# Antibody substitutions against a DUF551 domain-containing protein

This site on the DUF551 domain-containing protein poses a problem of mixed chemistry: aromatic and aliphatic side chains lie among charged and amide groups, many of them on loops. Covering the greasy parts can strip water from their polar neighbours, which then need new partners. The binder is an antibody Fv. All structures and binding outcomes here are computed predictions, with no experiment behind them.

Target sequence: MIDEKKITEASDAYIGYPKEVDEGVETSMRRDAFRAGVEWFKQALWHDASEEPQVAKQILVQWLNEGEVDYEVDWVYPGVDWCIYVKNNNIIKWCYIDNLH

Starting Fv: VH: EVQLQQSGAELVRPGASVKLSCKASGYTFTKFNMHWVKQTPVHGLEWIGAILLKYGQTVYNQKFKGKATLTADISSTTAYMELRSLTSEDSAVYFCISDNLVDNLEYWGQGTTLTVSS VL: DIVMTQSPSSLAVSAGEKVTLSCKSSQSVGYEDDPRVYLAWYQQKPGLSPTLLIYWASNRYSGVPDRFTGSGSGTDFTLTITSVQAEDLAVYYCKQYFSLPTFGGGTKLEIK

Predicted starting complex, target first:
């Protein structure tokens, strides 16, 4: 999970200075837009397990290990039935590793 | 230190079945996929299918559906391939191959020669 | 199925020469938005199991000498051996693993 402190630091760097109590509406809207973009990216990064990835690409999966979320790198082999894989391994979300640059 | 030890050469009659084995050691068996490949002078290397142990699934080349059945015993880290209704066309060297594409690792067994002769 | 076609079927060269082996796929073996090309090269010396030389079209497997170079994109791939040595006597296979794997017919390399 991206650290809230780092998100605030990035937002301040984008705007050029830390949030001020009396900053104008336009600057406040830019901060809101930046954070909305971060939230959109966090959601867009992770795909729900119902969405099937492209085969032969590296993915990072979130799976439930005895009720706790755990992570594993995987390489979806051609011919894998995704629905069966998800069910057998309790996969809940995934993302392409290449999108993590 | 990684080894795939295949069962010994087989001489069988047409119409019989045979079960070839591939004993794996030196790595985490369930993290790898186990493939089987047929080699003949006429057709070269032909991929038969794989047990995708991490996925709990088996995939086959269409050509070998009905001919080959792939299984594995996780407790003994051994993969098996059963070939049925043998004909002279099934005479070949058969290899097991273990791979992990996440880490780009691949290991080959020494091969098992199958001769189907009347 | 993706058909892999290798050429030549055989060749003989003198030690120290450069050789180029061709492999063509019947269709693309990668995604347009992915730099990876799902093609591998194998070497099989007489009486031995095949060994992996190149994965992802151009990446040398561990322990493979620098004289082996894989290249190509789209549907046309090559394995180049610079300064061929006596121990390079083998049959060389290409394989695609973008879909269910298929092998080329092989190229036999002999040393004069």
């Amino acid at each position: 999970m991206i650290d809230e402190k780092k998100i605030t630091e990035a937002s301040d760097a984008y705007i050029g200075y830390p949030k001020e109590v009396d900053e104008g509406v336009e600057t406040s809207m830019r901060r809101d837009a930046f954070r909305a973009g971060v939230e959109w990216f966090k959601q867009a990064l992770w795909h729900d397990a119902s969405e099937e990835p492209q085969v032969a690409k590296q993915i990072l999966v979130q799976w439930l290990n005895e009720g706790e979320v755990d992570y594993e790198v995987d390489w979806v082999y051609p011919g894998v039935d995704w629905c069966i894989y998800v069910k057998n391994n309790n996969i809940i979300k995934w993302c392409y590793i290449d999108n993590l640059h | 230190e990684v080894q795939l030890q295949q069962s010994g050469a087989e001489l069988v009659r047409p119409g019989a079945s045979v079960k070839l084995s591939c004993k794996a050691s030196g790595y985490t068996f369930t993290k790898f996929n186990m493939h089987w490949v047929k080699q003949t002078p006429v057709h070269g290397l032909e991929w038969i299918g794989a047990i995708l142990l991490k996925y709990g699934q088996t995939v086959y080349n269409q050509k070998f559906k009905g001919k080959a059945t792939l299984t594995a015993d996780i407790s003994s880290t051994t993969a098996y391939m059963e070939l049925r209704s043998l004909t002279s066309e099934d005479s070949a060297v058969y290899f097991c191959i273990s791979d992990n594409l996440v880490d780009n690792l691949e290991y080959w067994g020494q091969g098992t020669t199958l001769t189907v002769s009347s | 199925d993706i058909v892999m076609t290798q050429s030549p079927s055989s060749l003989a060269v003198s030690a120290g020469e450069k050789v180029t082996l061709s492999c063509k796929s019947s269709q693309s073996v990668g995604y347009e938005d992915d730099p990876r090309v799902y093609l591998a090269w194998y070497q099989q010396k007489p009486g031995l199991s095949p060994t992996l030389l190149i994965y992802w079209a151009s990446n040398r497997y561990s322990g493979v000498p620098d004289r082996f170079t894989g290249s190509g994109s789209g549907t046309d791939f090559t394995l180049t051996i610079t300064s061929v040595q006596a121990e390079d006597l083998a049959v060389y296979y290409c394989k695609q693993y973008f879909s269910l794997p298929t092998f080329g017919g092989g190229t036999k390399l002999e040393i004069k």

Binder residues carry H: for the heavy chain or L: for the light chain, and target residues have no prefix. Numbering runs sequentially along each chain. The starting Fv, which has no reliable placement on the target, is the first parent sequence, meaning the best design so far.

Step 1. Methionine in place of H:Leu52, in CDR-H2, is likely a wash for predicted binding. The methionine lies against Tyr77, but the parent offers no dependable pose for comparison. One hydrophobic side chain seems to serve about as well as the other, and leucine stays.

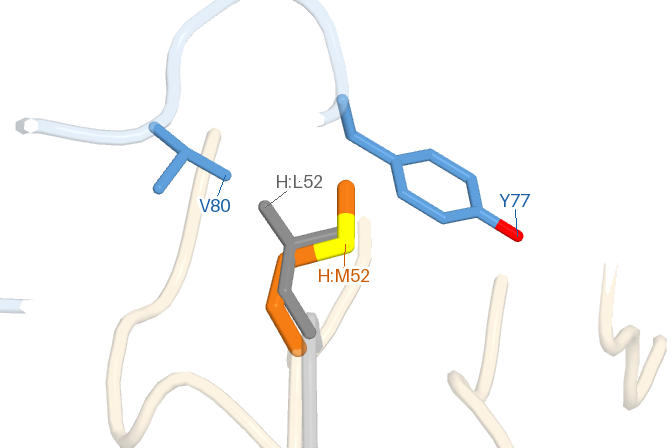
Methionine (orange) in place of H:Leu52 (gray), with target Tyr77 and Val80 in blue. Here and below, any dashes link polar atoms that lie close in one sampled model; the text counts only contacts that most of the models share.

Step 2. With arginine in place of L:Tyr31 and methionine in place of L:Arg36, both in CDR-L1, the Fv is predicted to bind worse. The pair moves a positive charge along the loop and removes an aromatic ring. Neither parent nor variant docks convincingly, so contacts cannot explain the loss. Both substitutions are dropped.

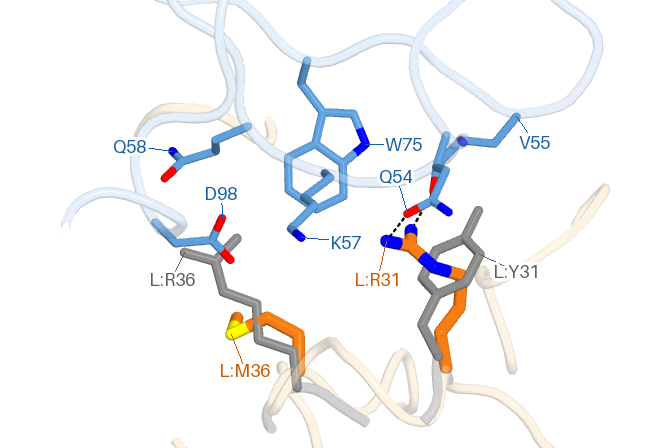
Arginine in place of L:Tyr31 and methionine in place of L:Arg36, with target Gln54, Lys57, Gln58 and Asp98.

Step 3. Lysine in place of H:Leu101, in CDR-H3, is flagged as a predicted affinity gain. The Fv now takes a defined position, with the lysine against Trp75. Lysine's methylene chain can cover an indole ring while its charged tip stays hydrated, which may suit this spot better than branched leucine. This variant becomes the parent sequence.

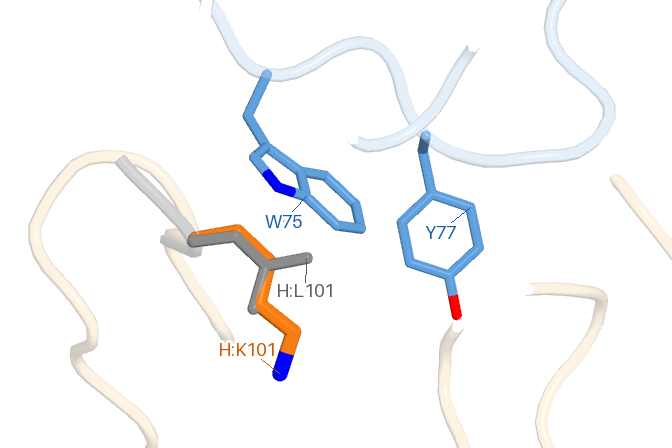
Lysine in place of H:Leu101, with target Trp75 and Tyr77.

Step 4. The variant with threonine in place of L:Leu100, in CDR-L3, shows a loss in computed affinity. The leucine rests on Pro78, and with threonine the placement becomes uncertain. A shorter, more polar side chain probably covers the nonpolar proline ring poorly. Leucine is retained.

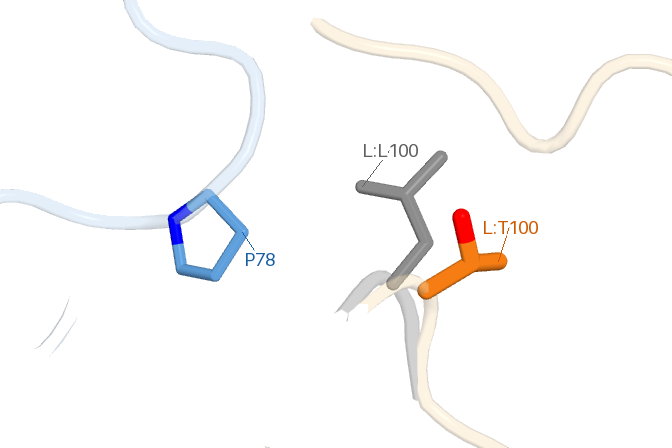
Threonine in place of L:Leu100, with target Pro78.

Step 5. Given tyrosine in place of both H:Leu52 in CDR-H2 and L:Phe98 in CDR-L3, the variant is expected to roughly equal the parent sequence in binding. H:Tyr52 keeps leucine's contact with Tyr77, reaches Val80 and hydrogen-bonds to the Pro78 backbone. L:Tyr98 grazes Ala56 as well as Pro78. Tyr77 also gains packing from H:Asn33 and H:Tyr55 and a hydrogen bond from H:Asp99. The added contacts bring no evident benefit, and the parent stands.

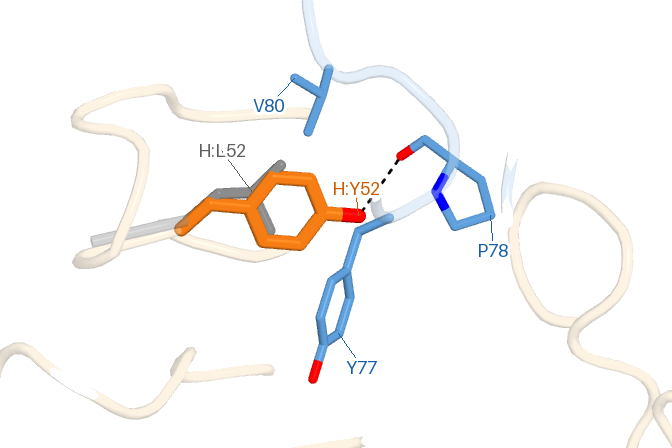
Tyrosine in place of H:Leu52, with target Tyr77, Pro78 and Val80.

Step 6. Serine in place of both H:Lys31 in CDR-H1 and L:Tyr31 in CDR-L1 is likely a large setback for predicted binding. The lysine has no lasting contact, whereas the tyrosine lies against Gln54 and Lys57 and hydrogen-bonds to the Val55 backbone. The variant has no settled pose and is discarded. Losing the tyrosine's reach is the likelier cause, though the pair is not separated.

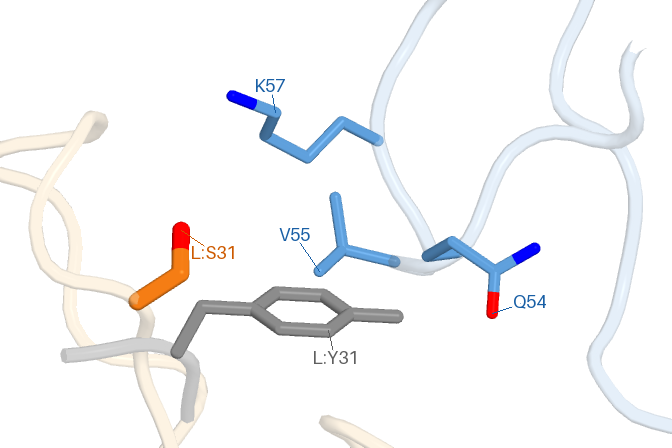
Serine in place of L:Tyr31, with target Gln54, Val55 and Lys57.

Step 7. With phenylalanine in place of H:His35 in CDR-H1 and valine in place of L:Ser99 in CDR-L3, modelled binding is worse. In the parent, the histidine meets Tyr77 and the serine brushes Pro78. The variant cannot be placed reliably. Either bulkier, less polar replacement could crowd this target loop, and neither is kept.

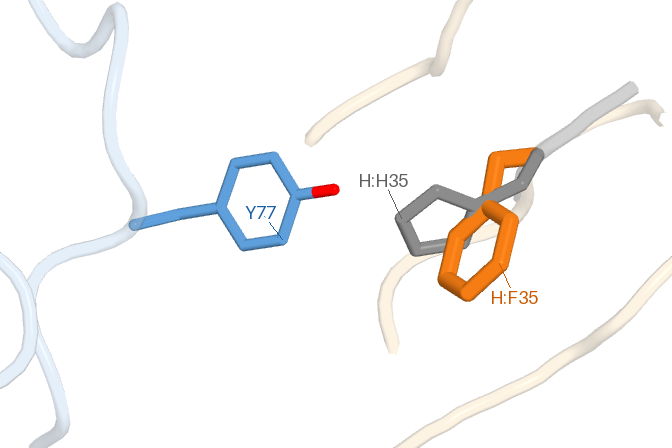
Phenylalanine in place of H:His35, with target Tyr77.

Step 8. Histidine in place of H:Tyr55 in CDR-H2, with methionine in place of L:Asp34 in CDR-L1, registers as about neutral for predicted affinity. Histidine preserves the hydrogen bond to Asp74 and the packing against Val80 and Tyr85, but gives up packing on Asp74 and a bond to the Trp75 backbone. Methionine still touches Lys57 and replaces a like-charge approach to Asp98 with packing, while H:Gln57 picks up Ile84. Gains and losses may cancel, and the parent is unchanged.

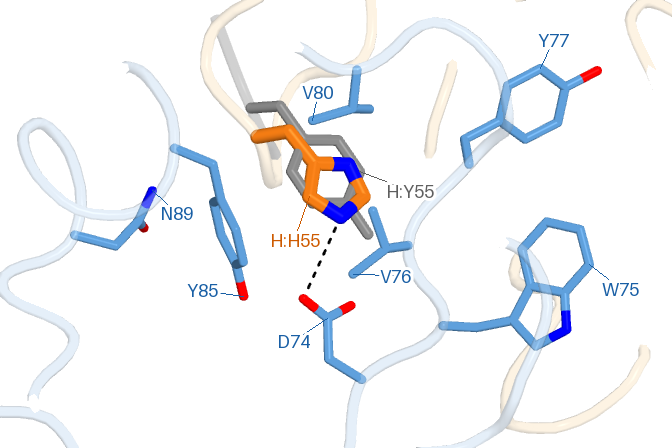
Histidine in place of H:Tyr55, with target Asp74, Trp75, Val80 and Tyr85.

Step 9. The variant with arginine in place of L:Tyr31 and phenylalanine in place of L:Leu100 shows a large loss in computed affinity. It alters two light-chain footholds, one on Gln54, Val55 and Lys57 and the other on Pro78, and no trustworthy pose remains. Arginine may be repelled by Lys57, and phenylalanine may fit the proline less well than leucine. Both are dropped.

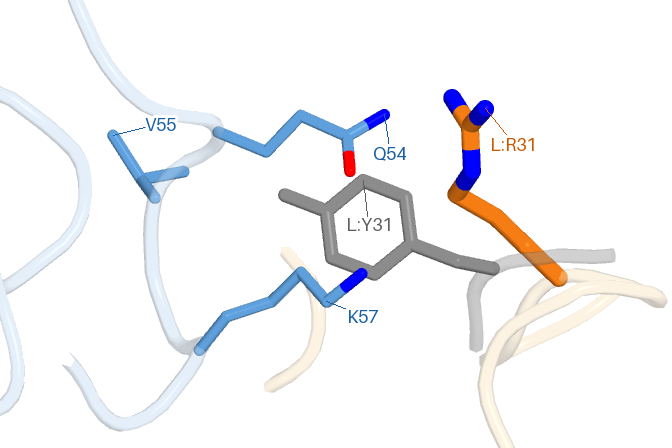
Arginine in place of L:Tyr31, laid onto the earlier design's pose, with target Gln54, Val55 and Lys57.

Step 10. Given isoleucine in place of H:His35, the variant is expected to fall short of the parent sequence in binding. Isoleucine only skims Tyr77, where histidine packs against it, and L:Leu100 loses Pro78. New contacts from H:Trp47 to Tyr77 and H:Lys54 to Asp74 do not compensate. Together with step 7, this suggests a preference for a compact, polar ring. Histidine stays.

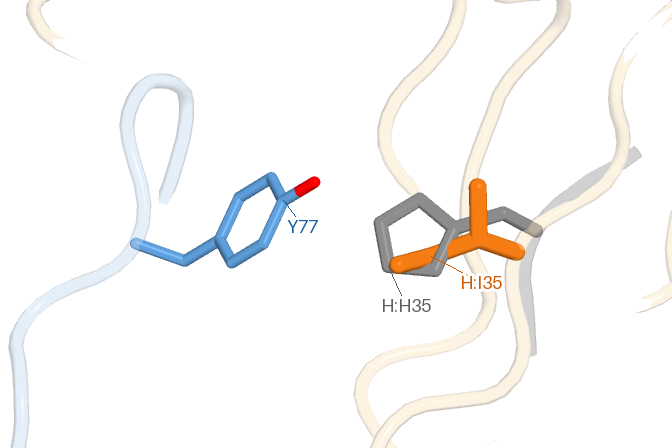
Isoleucine in place of H:His35, with target Tyr77.

Step 11. Arginine in place of H:Gly56 in CDR-H2, with asparagine in place of L:Tyr38 in CDR-L1, is likely an improvement in predicted binding. Arginine just reaches Asn88 and Asn89, where glycine has no steady partner. Asparagine keeps tyrosine's hydrogen bond to the Ala56 backbone but sheds its packing against Ala56 and Trp75. H:Asn33 and H:Asp99 close on Tyr77, the latter with a hydrogen bond, although similar gains accompany the neutral step 5. Neither substitution can be credited alone, and both enter the parent sequence.

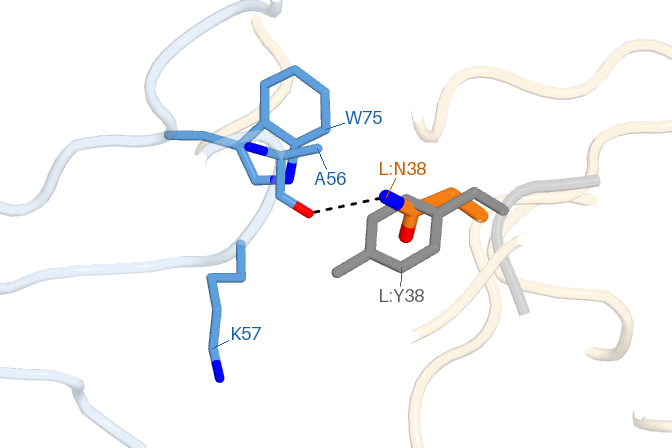
Asparagine in place of L:Tyr38, with target Ala56, Lys57 and Trp75.

Step 12. With aspartate in place of H:Asn33, in CDR-H1, the Fv is predicted to bind worse. This position loses its contact with Tyr77, as does H:Asp99, and H:Tyr55 stops packing against Asp74. H:Trp47 reaches Tyr77 and H:Lys54 bonds to the Val73 backbone, without making up the difference. Aspartate has nearly the shape of asparagine, so the probable fault is a second negative charge around Tyr77. Asparagine is retained.

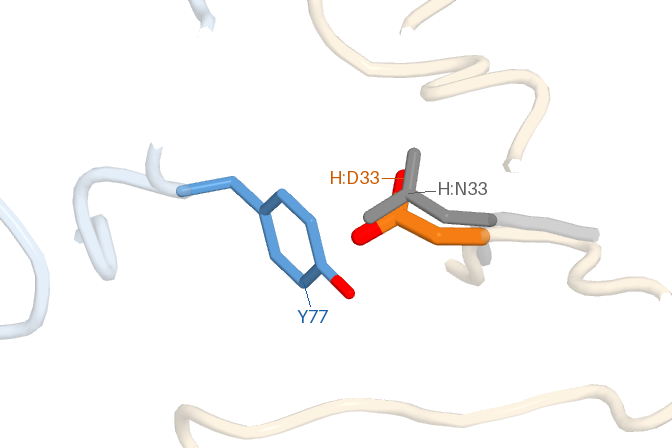
Aspartate in place of H:Asn33, with target Tyr77.

Step 13. Histidine in place of H:Gln57 in CDR-H2, with glutamate in place of L:Tyr31, is flagged as a large predicted affinity loss. Histidine keeps the Val80 contact and the Asp81 backbone bond and adds one to Gly79, but no longer packs against Asp81 or Ile84. Glutamate retains only a faint touch on Gln54, abandoning Val55 and Lys57. Elsewhere H:Val102 leaves Trp75, while hydrogen bonds form from H:Asn33 to Tyr77 and from the H:Tyr55 backbone to Asn88. Both substitutions may contribute, and neither is kept.

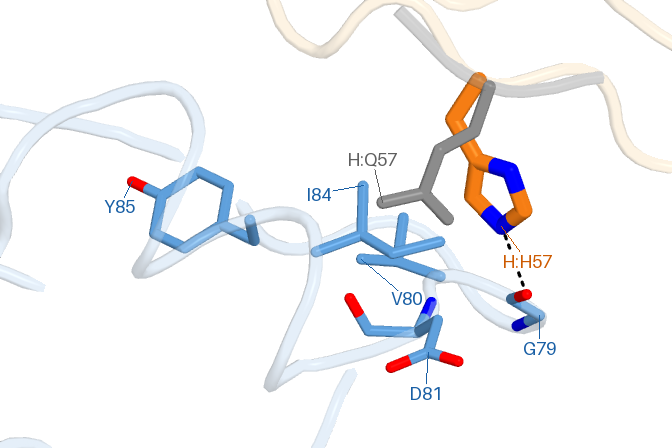
Histidine in place of H:Gln57, with target Gly79, Val80, Asp81 and Ile84.

Step 14. The variant with serine in place of L:Tyr31 and phenylalanine in place of L:Tyr97, the latter in CDR-L3, shows a loss in computed affinity. Phenylalanine maintains the contact with Trp75, but serine trades the tyrosine's packing and backbone bond for a glancing contact with Lys57. L:Asp34 gains packing on Lys57, and H:Tyr55 loses it on Asp74. The contacts point to the serine without proving it responsible. The parent stands.

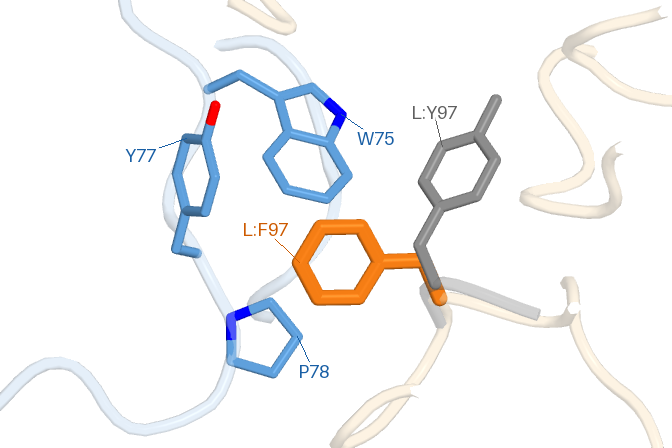
Phenylalanine in place of L:Tyr97, with target Trp75, Tyr77 and Pro78.

Step 15. Given tryptophan in place of H:Gln57, the variant is expected to bind less well than the parent sequence. The indole still meets Asp81 and Ile84 but misses Val80, and the backbone hydrogen bond shifts from Asp81 to Gly79. H:Val102 leaves Trp75, as in step 13. A flexible amide seems to fit this loop better than either ring, and glutamine stays.

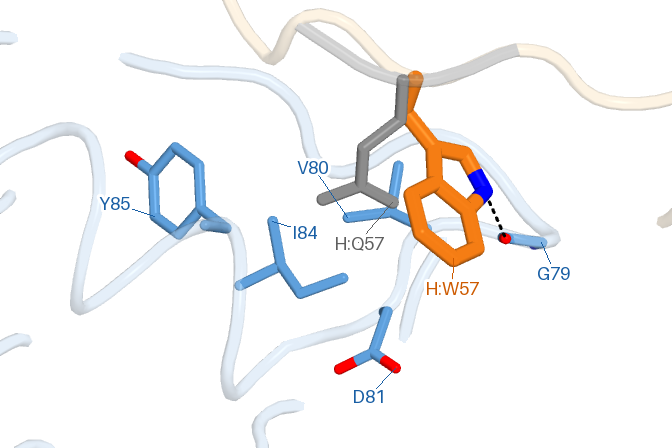
Tryptophan in place of H:Gln57, with target Gly79, Val80, Asp81 and Ile84.

Step 16. Tyrosine in place of H:Asn100 in CDR-H3, with leucine in place of L:Tyr97, is likely a wash for predicted binding. The new tyrosine remains peripheral, grazing Val73 in addition to Tyr77. Leucine keeps the Trp75 contact and adds Pro78, while H:Gln57 slips off Val80. Nonpolar bulk may be enough beside Trp75, but neither substitution is carried forward.

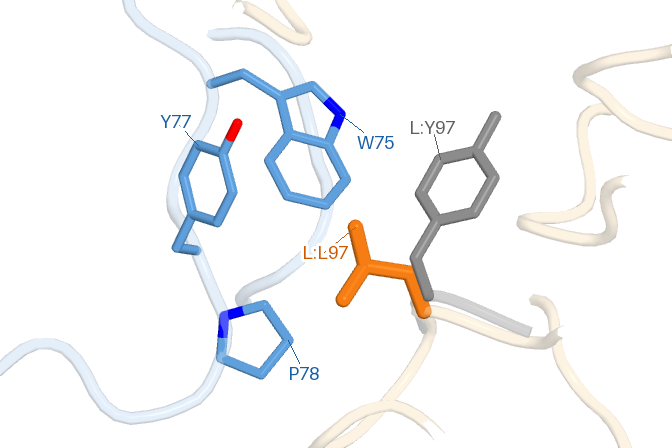
Leucine in place of L:Tyr97, with target Trp75, Tyr77 and Pro78.

Step 17. With proline in place of H:Leu53 in CDR-H2 and isoleucine in place of L:Phe98 in CDR-L3, the Fv is predicted to bind better. Neither leucine nor proline makes steady contact, and isoleucine only adds Val55 to light touches on Ala56 and Pro78, so direct contacts explain little. New hydrogen bonds join H:Asn33 to Tyr77 and the H:Lys54 backbone to Asn89. Proline may stiffen its loop in a useful shape, but its effect is not isolated. Both substitutions are kept.

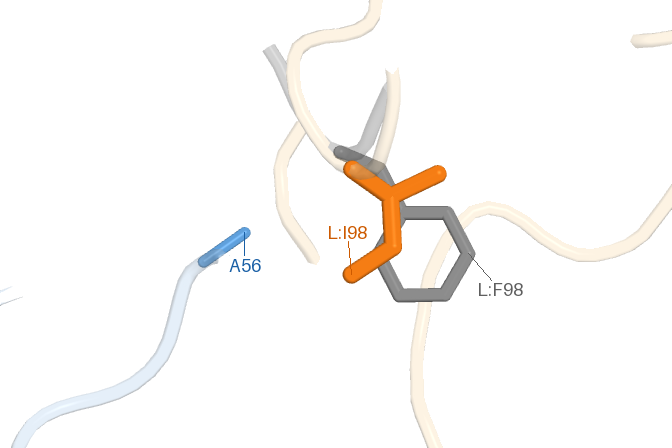
Isoleucine in place of L:Phe98, with target Ala56.

The best design overall comes from step 17 and carries H:Pro53, H:Arg56, H:Lys101, L:Asn38 and L:Ile98. It is predicted to bind far better than the start, with moderate confidence in the modelled interface.

Final Fv: VH: EVQLQQSGAELVRPGASVKLSCKASGYTFTKFNMHWVKQTPVHGLEWIGAILPKYRQTVYNQKFKGKATLTADISSTTAYMELRSLTSEDSAVYFCISDNKVDNLEYWGQGTTLTVSS VL: DIVMTQSPSSLAVSAGEKVTLSCKSSQSVGYEDDPRVNLAWYQQKPGLSPTLLIYWASNRYSGVPDRFTGSGSGTDFTLTITSVQAEDLAVYYCKQYISLPTFGGGTKLEIK

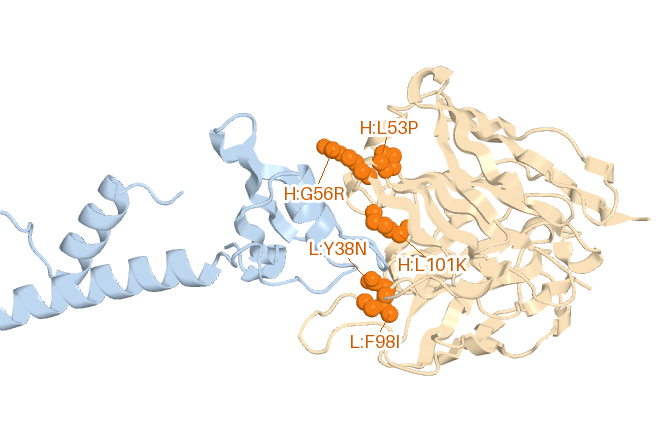
The final complex, with the target in pale blue, the binder in pale orange and side chains that differ from the start as orange spheres.

The predictions favor a binder that surrounds the target's Trp75, Tyr77 and Pro78. H:Lys101, the only gain traced to a single substitution, lies against both aromatic rings. Tyr77 is best served by a neutral amide at H:33 and a small polar ring at H:35, alongside the hydrogen bond from H:Asp99, while Pro78 suits leucine at L:100. H:52 and L:97 appear to accept either aliphatic or aromatic bulk.

Around this centre, the models favor side chains that bond to the target's backbone: tyrosine at L:31, asparagine at L:38 and glutamine at H:57. H:Tyr55 spans Asp74, Val80 and Tyr85, and salt bridges link H:Lys54 to Glu72 and Asp74, L:Asp34 to Lys57, and L:Arg36 to Asp98. The predictions argue against an acid at H:33, purely hydrophobic residues at H:35, rings at H:57 and a small polar residue at L:100. They also discourage replacing L:Tyr31, since every variant lacking it fares worse, though always with a second substitution present.